# Side-chain replacements in an antibody Fv directed at a CsbD family protein

## The starting design

The starting design was an antibody Fv modelled against a bacterial CsbD family protein, on a largely helical surface. All structures and binding effects described here were computed, and none came from measurement.

Target sequence: MNWDQIKGSWKQMQGEAKKRWGKLTDDEVTQLEGNRDKLVGSVQEKYGIAREQAEREVDEWAADRG

Starting design: VH: QVQLVQSGAEVKKPGASVKVSCKASGYLFDFYIMNWMRQAPGQGLEWMGWIVIKFDTAKYADKFQGRVTFTLDTSISTAYMELSRLRSDDTAVYYCARIYNPGRGPNYWGQGTLVTVSS VL: DVVMTQSPLSLPVTLGQPASISCRSSQSLLDSNGNTLLHWYLQKPGQSPQLLIYKVSNRFSGVPDRFSGSGSGTDFTLKISRVEAEDVGVYYCMQTLQVPYTFGQGTKLEIK

Predicted starting complex, target first:
Amino acid sequence: MNWDQIKGSWKQMQGEAKKRWGKLTDDEVTQLEGNRDKLVGSVQEKYGIAREQAEREVDEWAADRG
Amino acid sequence: QVQLVQSGAEVKKPGASVKVSCKASGYLFDFYIMNWMRQAPGQGLEWMGWIVIKFDTAKYADKFQGRVTFTLDTSISTAYMELSRLRSDDTAVYYCARIYNPGRGPNYWGQGTLVTVSS
Amino acid sequence: DVVMTQSPLSLPVTLGQPASISCRSSQSLLDSNGNTLLHWYLQKPGQSPQLLIYKVSNRFSGVPDRFSGSGSGTDFTLKISRVEAEDVGVYYCMQTLQVPYTFGQGTKLEIK
């Protein structure tokens, strides 16, 4: 999926995001609203990784949707 | 960037064991599955098994069951493959390869480790 | 075990011409989610394999668009629209539907 599709389907995608990034709380996932940069920032913070690495992790996850 | 760096070439006698390391960098090691393949000289690729890193759970191809063991040291993002009771037809290049899930196939491979078994 | 059969095993090609490689599986590679778990790899001389195509037709990141995959069920094809010198090597199909994961025998592509 591209990020417009993910954002448009965020209610359906929240469970998959929570499954992948278990350190995020349900409220944190809901508040992301399918925003790529917010998800990258949250993954970066919760997993203690560089932004470039978080971008690769998030983008690989997004590519695997659908 | 995603990298898998394997230990150096080994020469072994029949009956010995070999342990190949595969050090990962550039990604969240625990989130992925590590596969091991081998390739005998002039031959094709053969899958040996995988380990789901998060659960430290391995699956081995039947022909290697009982002789191969996959282990992990997650503190250094490293996977290991140990093959015991070596014989001459175990001479091959051994590869580790990262897989996101089976639907995507192994997408990043180590450089390979030549293991030569000779008397 | 799922047997993967490639043809041809040797493929001499004139530079700039198209090439086509066939892969046949001994059973359908369709999973319960509607995905067909067939992938293509290139092993250049002296290198480890690299992923070209996953799930029949999806190009992996950085793979040139002259590479394309097609097929369904048990019959699959990798095509190179215009062969370049850097395309020399051995091509493998691989299935990940069930363990053990299996590869075709390889197709050696050479410039003639």
């Amino acid at each position: 999926m591209n990020w417009d599709q993910i954002k448009g389907s965020w209610k359906q995608m929240q469970g998959e995001a929570k499954k992948r990034w278990g350190k995020l709380t349900d409220d944190e996932v809901t508040q992301l609203e399918g925003n790529r940069d917010k998800l990258v920032g949250s993954v970066q913070e919760k997993y203690g990784i560089a932004r470039e690495q978080a971008e690769r992790e998030v983008d690989e996850w997004a590519a695997d949707r659908g | 960037q995603v990298q898998l760096v394997q230990s150096g070439a080994e020469v072994k006698k029949p009956g010995a064991s070999v342990k190949v390391s595969c050090k990962a960098s550039g990604y969240l090691f625990d989130f992925y599955i590590m596969n091991w393949m081998r390739q005998a000289p002039g031959q094709g690729l053969e899958w040996m098994g995988w380990i789901v890193i998060k659960f430290d759970t391995a699956k081995y191809a039947d022909k290697f069951q009982g002789r191969v063991t996959f282990t992990l040291d997650t503190s250094i993002s490293t996977a290991y493959m140990e093959l015991s009771r070596l014989r001459s037809d175990d001479t091959a290049v051994y590869y580790c390869a990262r897989i996101y899930n089976p639907g995507r196939g192994p997408n990043y491979w180590g450089q390979g480790t030549l293991v030569t078994v000779s008397s | 075990d799922v047997v993967m059969t490639q043809s041809p095993l040797s493929l001499p090609v004139t530079l700039g011409q198209p090439a086509s490689i066939s892969c046949r599986s001994s059973q359908s590679l369709l999973d319960s989610n509607g995905n067909t778990l067939l992938h293509w790899y290139l092993q250049k001389p002296g290198q480890s394999p690299q992923l070209l195509i996953y799930k029949v037709s999806n190009r992996f990141s950085g793979v040139p668009d002259r590479f394309s995959g097609s097929g369904s069920g048990t019959d699959f094809t990798l095509k190179i629209s215009r062969v370049e010198a850097e395309d020399v090597g051995v091509y493998y199909c691989m299935q990940t539907l069930q363990v053990p994961y299996t590869f075709g025998q390889g197709t050696k592509l050479e410039i003639k």

Numbering is sequential along each chain. Binder residues are marked VH or VL, and unmarked numbered residues belong to the target.

In CDR-H1, VH Leu28 lay against Tyr47, Ile49 and Glu57, VH Phe31 rested on Arg20, Trp21 and Tyr47, and VH Tyr32 hydrogen-bonded to Glu57 and Glu60. Backbone hydrogen bonds tied this loop to Arg20, Arg56 and Glu57. In CDR-H3, VH Tyr100 sat among Arg20, Glu60, Trp61 and Asp64. VH Arg98 and VH Asn107 engaged Glu60, while VH Asn101 and VH Arg104 engaged Asp64. Each step was compared with the working design, the best variant up to that point.

## Step 1: VH Tyr100Lys

With VH Tyr100Lys, the predicted association with the target deteriorated sharply. The tyrosine had lain against Arg20, Glu60, Trp61 and Asp64, whereas the lysine variant could not be placed reliably. Despite the nearby acids, a flexible cation was apparently no substitute for the ring.

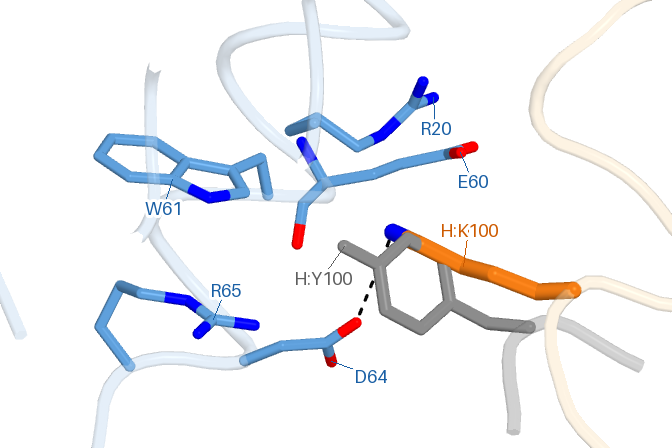
VH Tyr100Lys, with the old side chain in gray, the new one in orange, and target Arg20, Glu60, Trp61 and Asp64 in blue. Only one of the repeated predictions is pictured each time, with dashes for its possible hydrogen bonds; the text goes by what most predictions agree on, which may be fewer bonds.

## Step 2: VH Phe31Asn/Tyr32Met

The VH Phe31Asn/Tyr32Met variant was predicted to underperform the working design by a wide margin. It removed the CDR-H1 rings that met Arg20, Trp21 and Tyr47 on one side and Glu57 and Glu60 on the other. No dependable binding mode emerged, and neither replacement could be blamed separately.

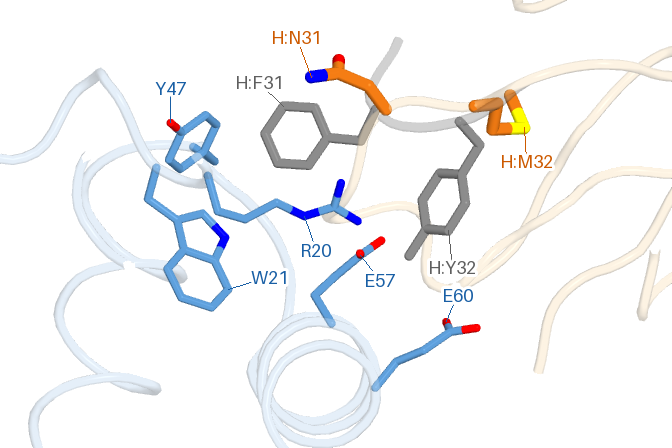
VH Phe31Asn/Tyr32Met, laid onto the earlier pose, beside target Arg20, Trp21, Tyr47, Glu57 and Glu60.

## Step 3: VH Phe31Leu

For VH Phe31Leu, the computed binding outlook was positive, and the replacement entered the working design. Leucine kept the backbone hydrogen bond and packing with Arg20 but gave up Trp21 and Tyr47, while VH Arg104 gained a hydrogen bond to the Ala63 backbone. A smaller hydrophobic side chain may have let the loops settle more comfortably.

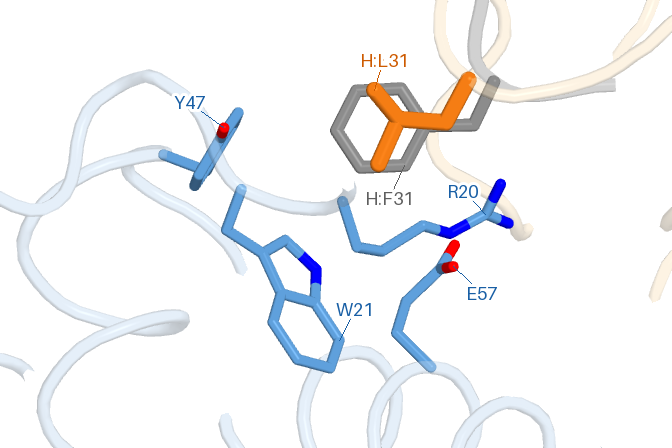
VH Phe31Leu beside target Arg20, Trp21, Tyr47 and Glu57.

## Step 4: VH Leu31Trp/Asn107His

With VH Leu31Trp/Asn107His, modelled binding became much weaker. The leucine had touched Arg20 and the asparagine had hydrogen-bonded to Glu60, but the variant's position was uncertain. Either larger side chain could have crowded the interface.

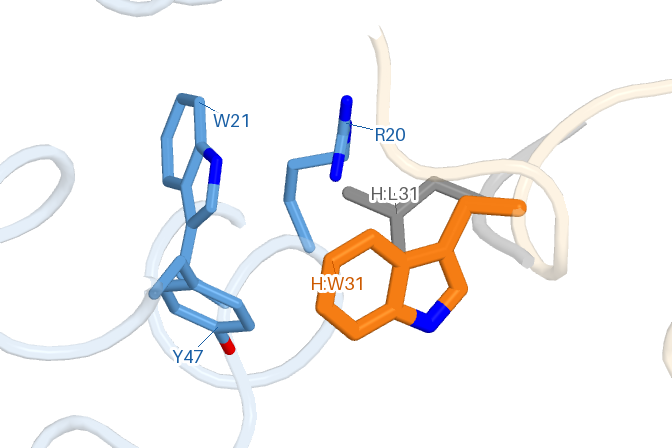
VH Leu31Trp beside target Arg20, Trp21 and Tyr47.

## Step 5: VH Gly105Gln

VH Gly105Gln was predicted to outperform the working design greatly and was carried forward. Neither residue at this CDR-H3 position made lasting contact with the target. Elsewhere, VH Tyr100 gained a hydrogen bond to Arg20, while those from VH Asn101 to Asp64 and from VH Arg104 to Ala63 disappeared. These exchanges did not readily explain so large a gain. Replacing a flexible glycine may have restricted the loop to a more suitable shape.

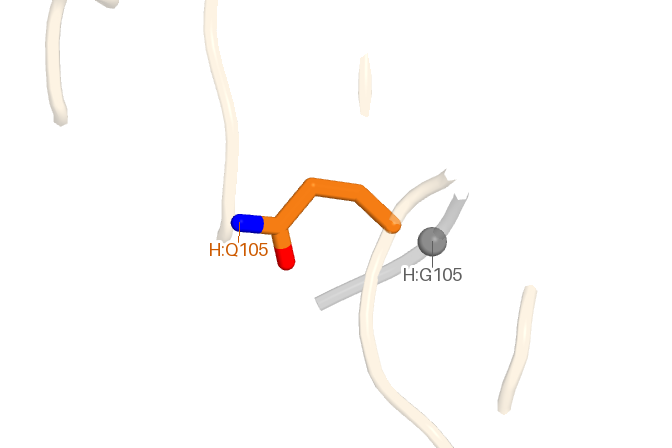
VH Gly105Gln, with no target residue close enough to be drawn.

## Step 6: VH Tyr100Leu/Arg104Ser

The predicted outlook for VH Tyr100Leu/Arg104Ser was negative. Leucine still met Arg20, Glu60 and Asp64, but lost Trp61 and the hydrogen bond to Arg20. Serine reduced the salt bridge with Asp64 to a hydrogen bond, and VH Asn101 regained its own bond to that residue. Reduced packing, the lost charge pair or both could have been responsible.

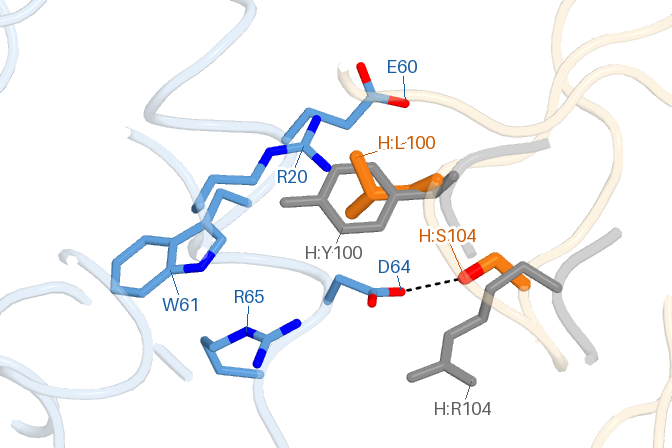
VH Tyr100Leu/Arg104Ser among target Arg20, Glu60, Trp61 and Asp64.

## Step 7: VH Tyr27Leu/Tyr100Arg

With VH Tyr27Leu/Tyr100Arg, the computed association deteriorated severely, and no credible complex was obtained. VH Tyr27 had only grazed Gln53 and Glu57, whereas VH Tyr100 had been closely engaged. The latter was thus the likelier source of the loss, although this step did not separate them.

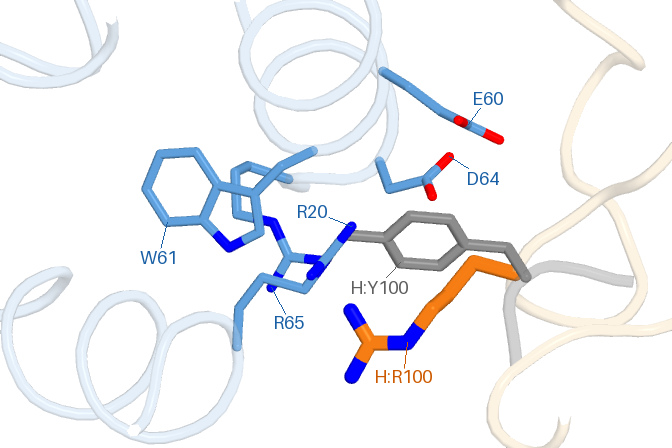
VH Tyr100Arg among target Arg20, Glu60, Trp61 and Asp64.

## Step 8: VH Tyr100Glu

VH Tyr100Glu fell far short of the working design in predicted binding. The tyrosine's packing and its bond to Arg20 gave way to an undefined arrangement. Besides removing the ring, the replacement would put a carboxylate near Glu60 and Asp64, where repulsion was plausible.

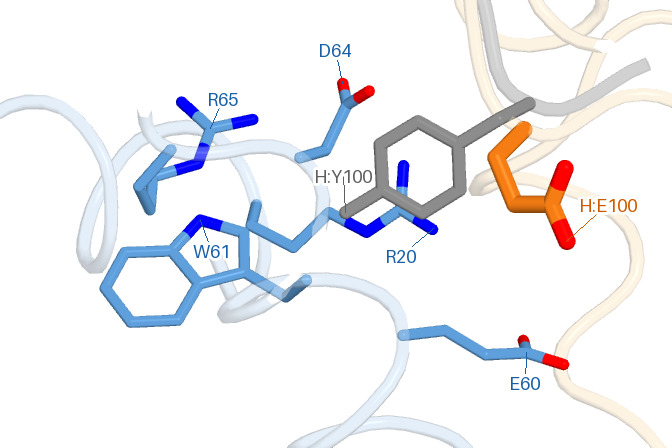
VH Tyr100Glu near target Arg20, Glu60, Trp61 and Asp64.

## Step 9: VH Leu31Asp

For VH Leu31Asp, the modelled outlook was strongly negative. Leucine had rested against Arg20, and although aspartate could in principle pair with arginine, the variant found no convincing placement. This suggested that the position called for nonpolar packing more than for an opposite charge.

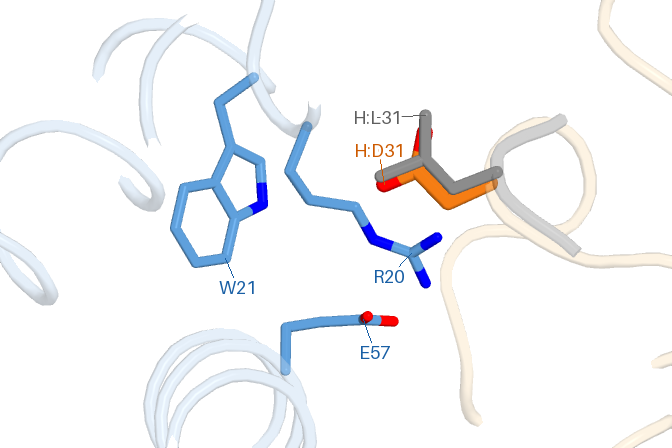
VH Leu31Asp, laid onto the earlier pose, beside target Arg20, Trp21 and Glu57.

## Step 10: VH Asn101Lys/VL Asn35Lys

With VH Asn101Lys/VL Asn35Lys, the predicted association improved, and both lysines joined the working design. Each asparagine had been only marginally in contact. VH Lys101 formed a salt bridge with Asp64, albeit close to the like charge of Arg65, and VL Lys35 in CDR-L1 hydrogen-bonded to the Gly66 backbone. The longer side chains seemed to bridge gaps that asparagine had left, but their individual contributions were unresolved.

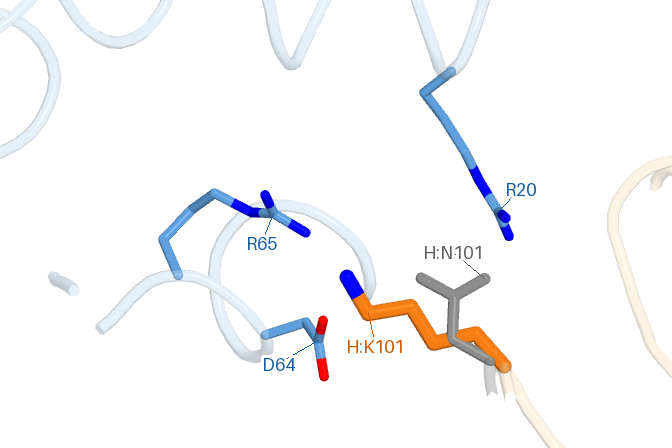
VH Asn101Lys beside target Arg20, Asp64 and Arg65.

## Step 11: VH Tyr100Ser

VH Tyr100Ser was computed to underperform the working design heavily. Serine hydrogen-bonded to Asp64 but retained none of the tyrosine's packing. The VH Lys101 salt bridge and the VL Lys35 hydrogen bond also vanished, suggesting that the ring helped hold other contacts in place.

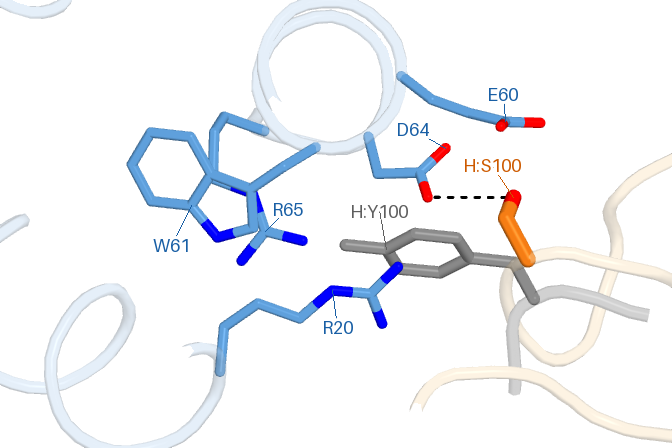
VH Tyr100Ser among target Arg20, Glu60, Trp61 and Asp64.

## Step 12: VH Leu28Phe/Lys54Tyr

The expected binding of VH Leu28Phe/Lys54Tyr was much poorer. VH Leu28 had fitted against Tyr47, Ile49 and Glu57, while VH Lys54 in CDR-H2 had merely brushed Lys19. Phenylalanine may have been too bulky for the leucine's site, but with paired replacements and no trustworthy structure this remained conjecture.

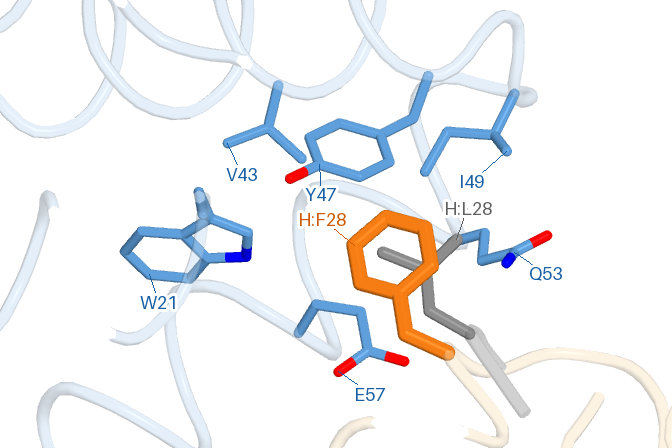
VH Leu28Phe beside target Trp21, Tyr47, Ile49 and Glu57.

## Step 13: VH Tyr100Leu

With VH Tyr100Leu alone, the modelled association deteriorated. Leucine again kept Arg20, Glu60 and Asp64 as neighbours without reaching Trp61 or hydrogen-bonding to Arg20. VH Tyr32 took up a bond to Arg20 and VH Arg104 settled against Asp64, but VH Lys101 lost its salt bridge. The penalty was milder than with serine, so hydrophobic bulk probably supplied part of the ring's function.

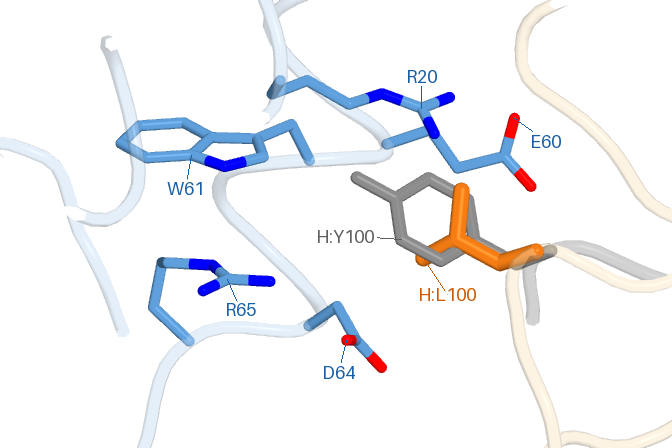
VH Tyr100Leu among target Arg20, Glu60, Trp61 and Asp64.

## Step 14: VH Tyr100Arg

VH Tyr100Arg on its own ranked far below the working design in predicted binding. No reliable arrangement replaced the tyrosine's contacts around Trp61. As with lysine, length and positive charge seemed insufficient, and this replacement could by itself have accounted for step 7.

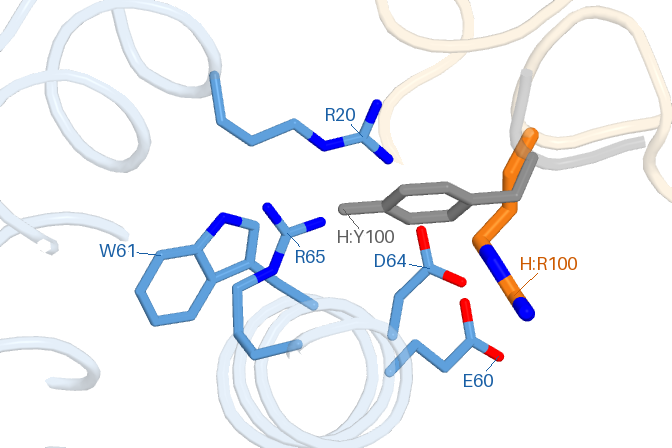
VH Tyr100Arg near target Arg20, Glu60, Trp61, Asp64 and Arg65.

## Step 15: VH Tyr100Val/Arg104Ser

For VH Tyr100Val/Arg104Ser, the computed outlook was strongly negative. Valine touched Glu60 and Asp64 and made a backbone hydrogen bond to Arg20, but no longer lay against Arg20 or Trp61. Serine again exchanged the Asp64 salt bridge for a hydrogen bond. VH Leu31 lost its packing with Arg20, as did VH Tyr32 with Glu60. The loss exceeded that of step 6, perhaps because valine is shorter than leucine, although the working designs differed.

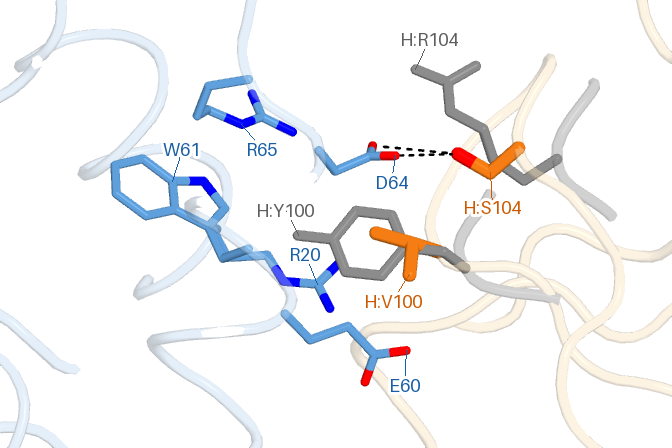
VH Tyr100Val/Arg104Ser among target Arg20, Glu60, Trp61 and Asp64.

## Step 16: VH Tyr100Pro

With VH Tyr100Pro, predicted binding declined steeply, and the complex was left ill defined. Proline lacks both the aromatic surface that had met Trp61 and the hydroxyl group, and it may also have distorted the CDR-H3 backbone.

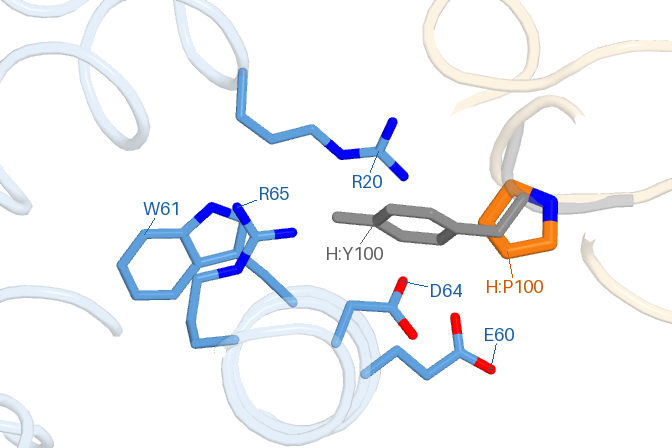
VH Tyr100Pro near target Arg20, Glu60, Trp61 and Asp64.

## Step 17: VH Leu31Gln/Tyr32Leu

The VH Leu31Gln/Tyr32Leu variant was expected to bind far less well than the working design. Glutamine put a polar group where leucine had met Arg20, and the new leucine could not reproduce the tyrosine's hydrogen bonds to Glu57 and Glu60. Either change could have mattered, and the model was too uncertain to show new contacts.

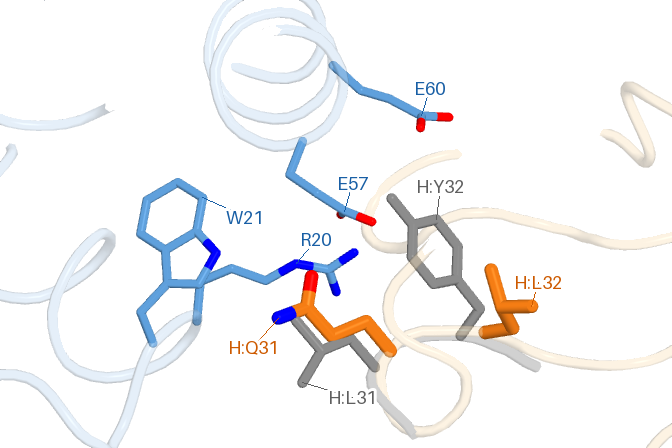
VH Leu31Gln/Tyr32Leu, laid onto the earlier pose, beside target Arg20, Trp21, Glu57 and Glu60.

## Step 18: VH Tyr100Asn/Lys101Glu

The predicted outlook for VH Tyr100Asn/Lys101Glu was very unfavourable. Asparagine only skimmed Arg20, Glu60 and Asp64, and glutamate paired with Arg65 where lysine had paired with Asp64. VH Tyr32 shifted from Glu60 to Arg20, VH Leu31 lost its packing on Arg20, and VH Arg104 gained a bond to the Asp64 backbone. The new interactions apparently did not compensate for those lost.

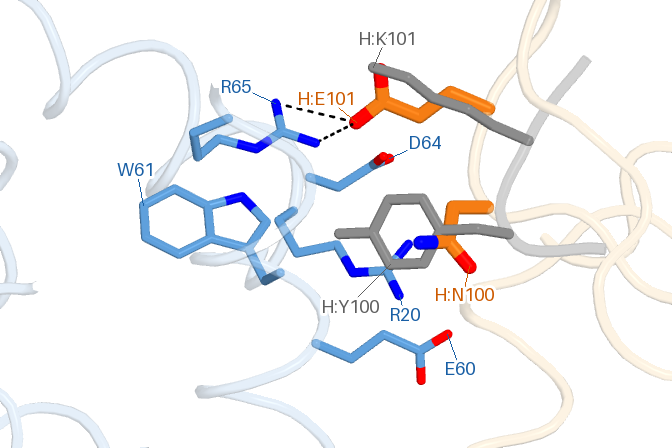
VH Tyr100Asn/Lys101Glu among target Arg20, Glu60, Trp61, Asp64 and Arg65.

## The final design

The best design was that of step 10, carrying VH Phe31Leu/Asn101Lys/Gly105Gln and VL Asn35Lys. Its predicted binding was far better than that of the starting design, and its interface was modelled with confidence.

Final design: VH: QVQLVQSGAEVKKPGASVKVSCKASGYLFDLYIMNWMRQAPGQGLEWMGWIVIKFDTAKYADKFQGRVTFTLDTSISTAYMELSRLRSDDTAVYYCARIYKPGRQPNYWGQGTLVTVSS VL: DVVMTQSPLSLPVTLGQPASISCRSSQSLLDSNGKTLLHWYLQKPGQSPQLLIYKVSNRFSGVPDRFSGSGSGTDFTLKISRVEAEDVGVYYCMQTLQVPYTFGQGTKLEIK

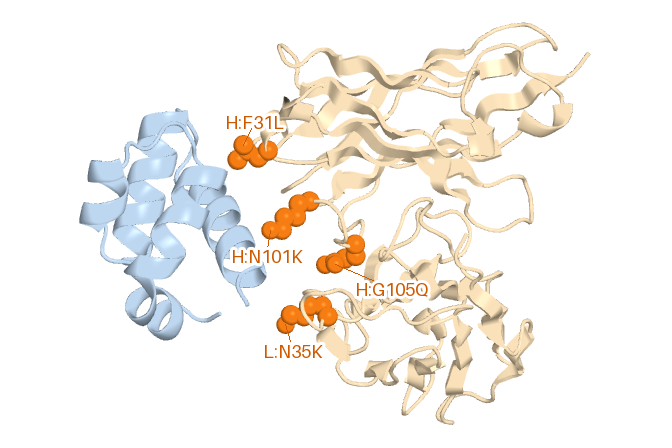
The final complex, with the target in pale blue, the binder in pale orange, and the side chains that differ from the start as orange spheres.

## What the target asks of a binder

The predictions most consistently favoured tyrosine at VH position 100, where it covered Arg20, Glu60, Trp61 and Asp64 and hydrogen-bonded to Arg20. Leucine was a partial substitute, while charged residues, serine and proline were strongly disfavoured. Other aromatic residues were not examined.

In CDR-H1, they favoured a medium-sized hydrophobic residue at VH position 31, with leucine ahead of phenylalanine and far ahead of aspartate. They also supported keeping VH Leu28 against Tyr47 and Ile49, and VH Tyr32 against Glu57 and Glu60, although both were replaced only in pairs.

Along the acidic helix face, the preferred design offered cations and hydrogen-bond donors: VH Arg98 and VH Asn107 to Glu60, and VH Lys101 and VH Arg104 to Asp64, with VL Lys35 reaching the terminal Gly66. None of these was tested singly. Finally, the predictions strongly favoured glutamine over glycine at VH position 105, possibly through loop shape, which showed that a residue need not touch the target to matter.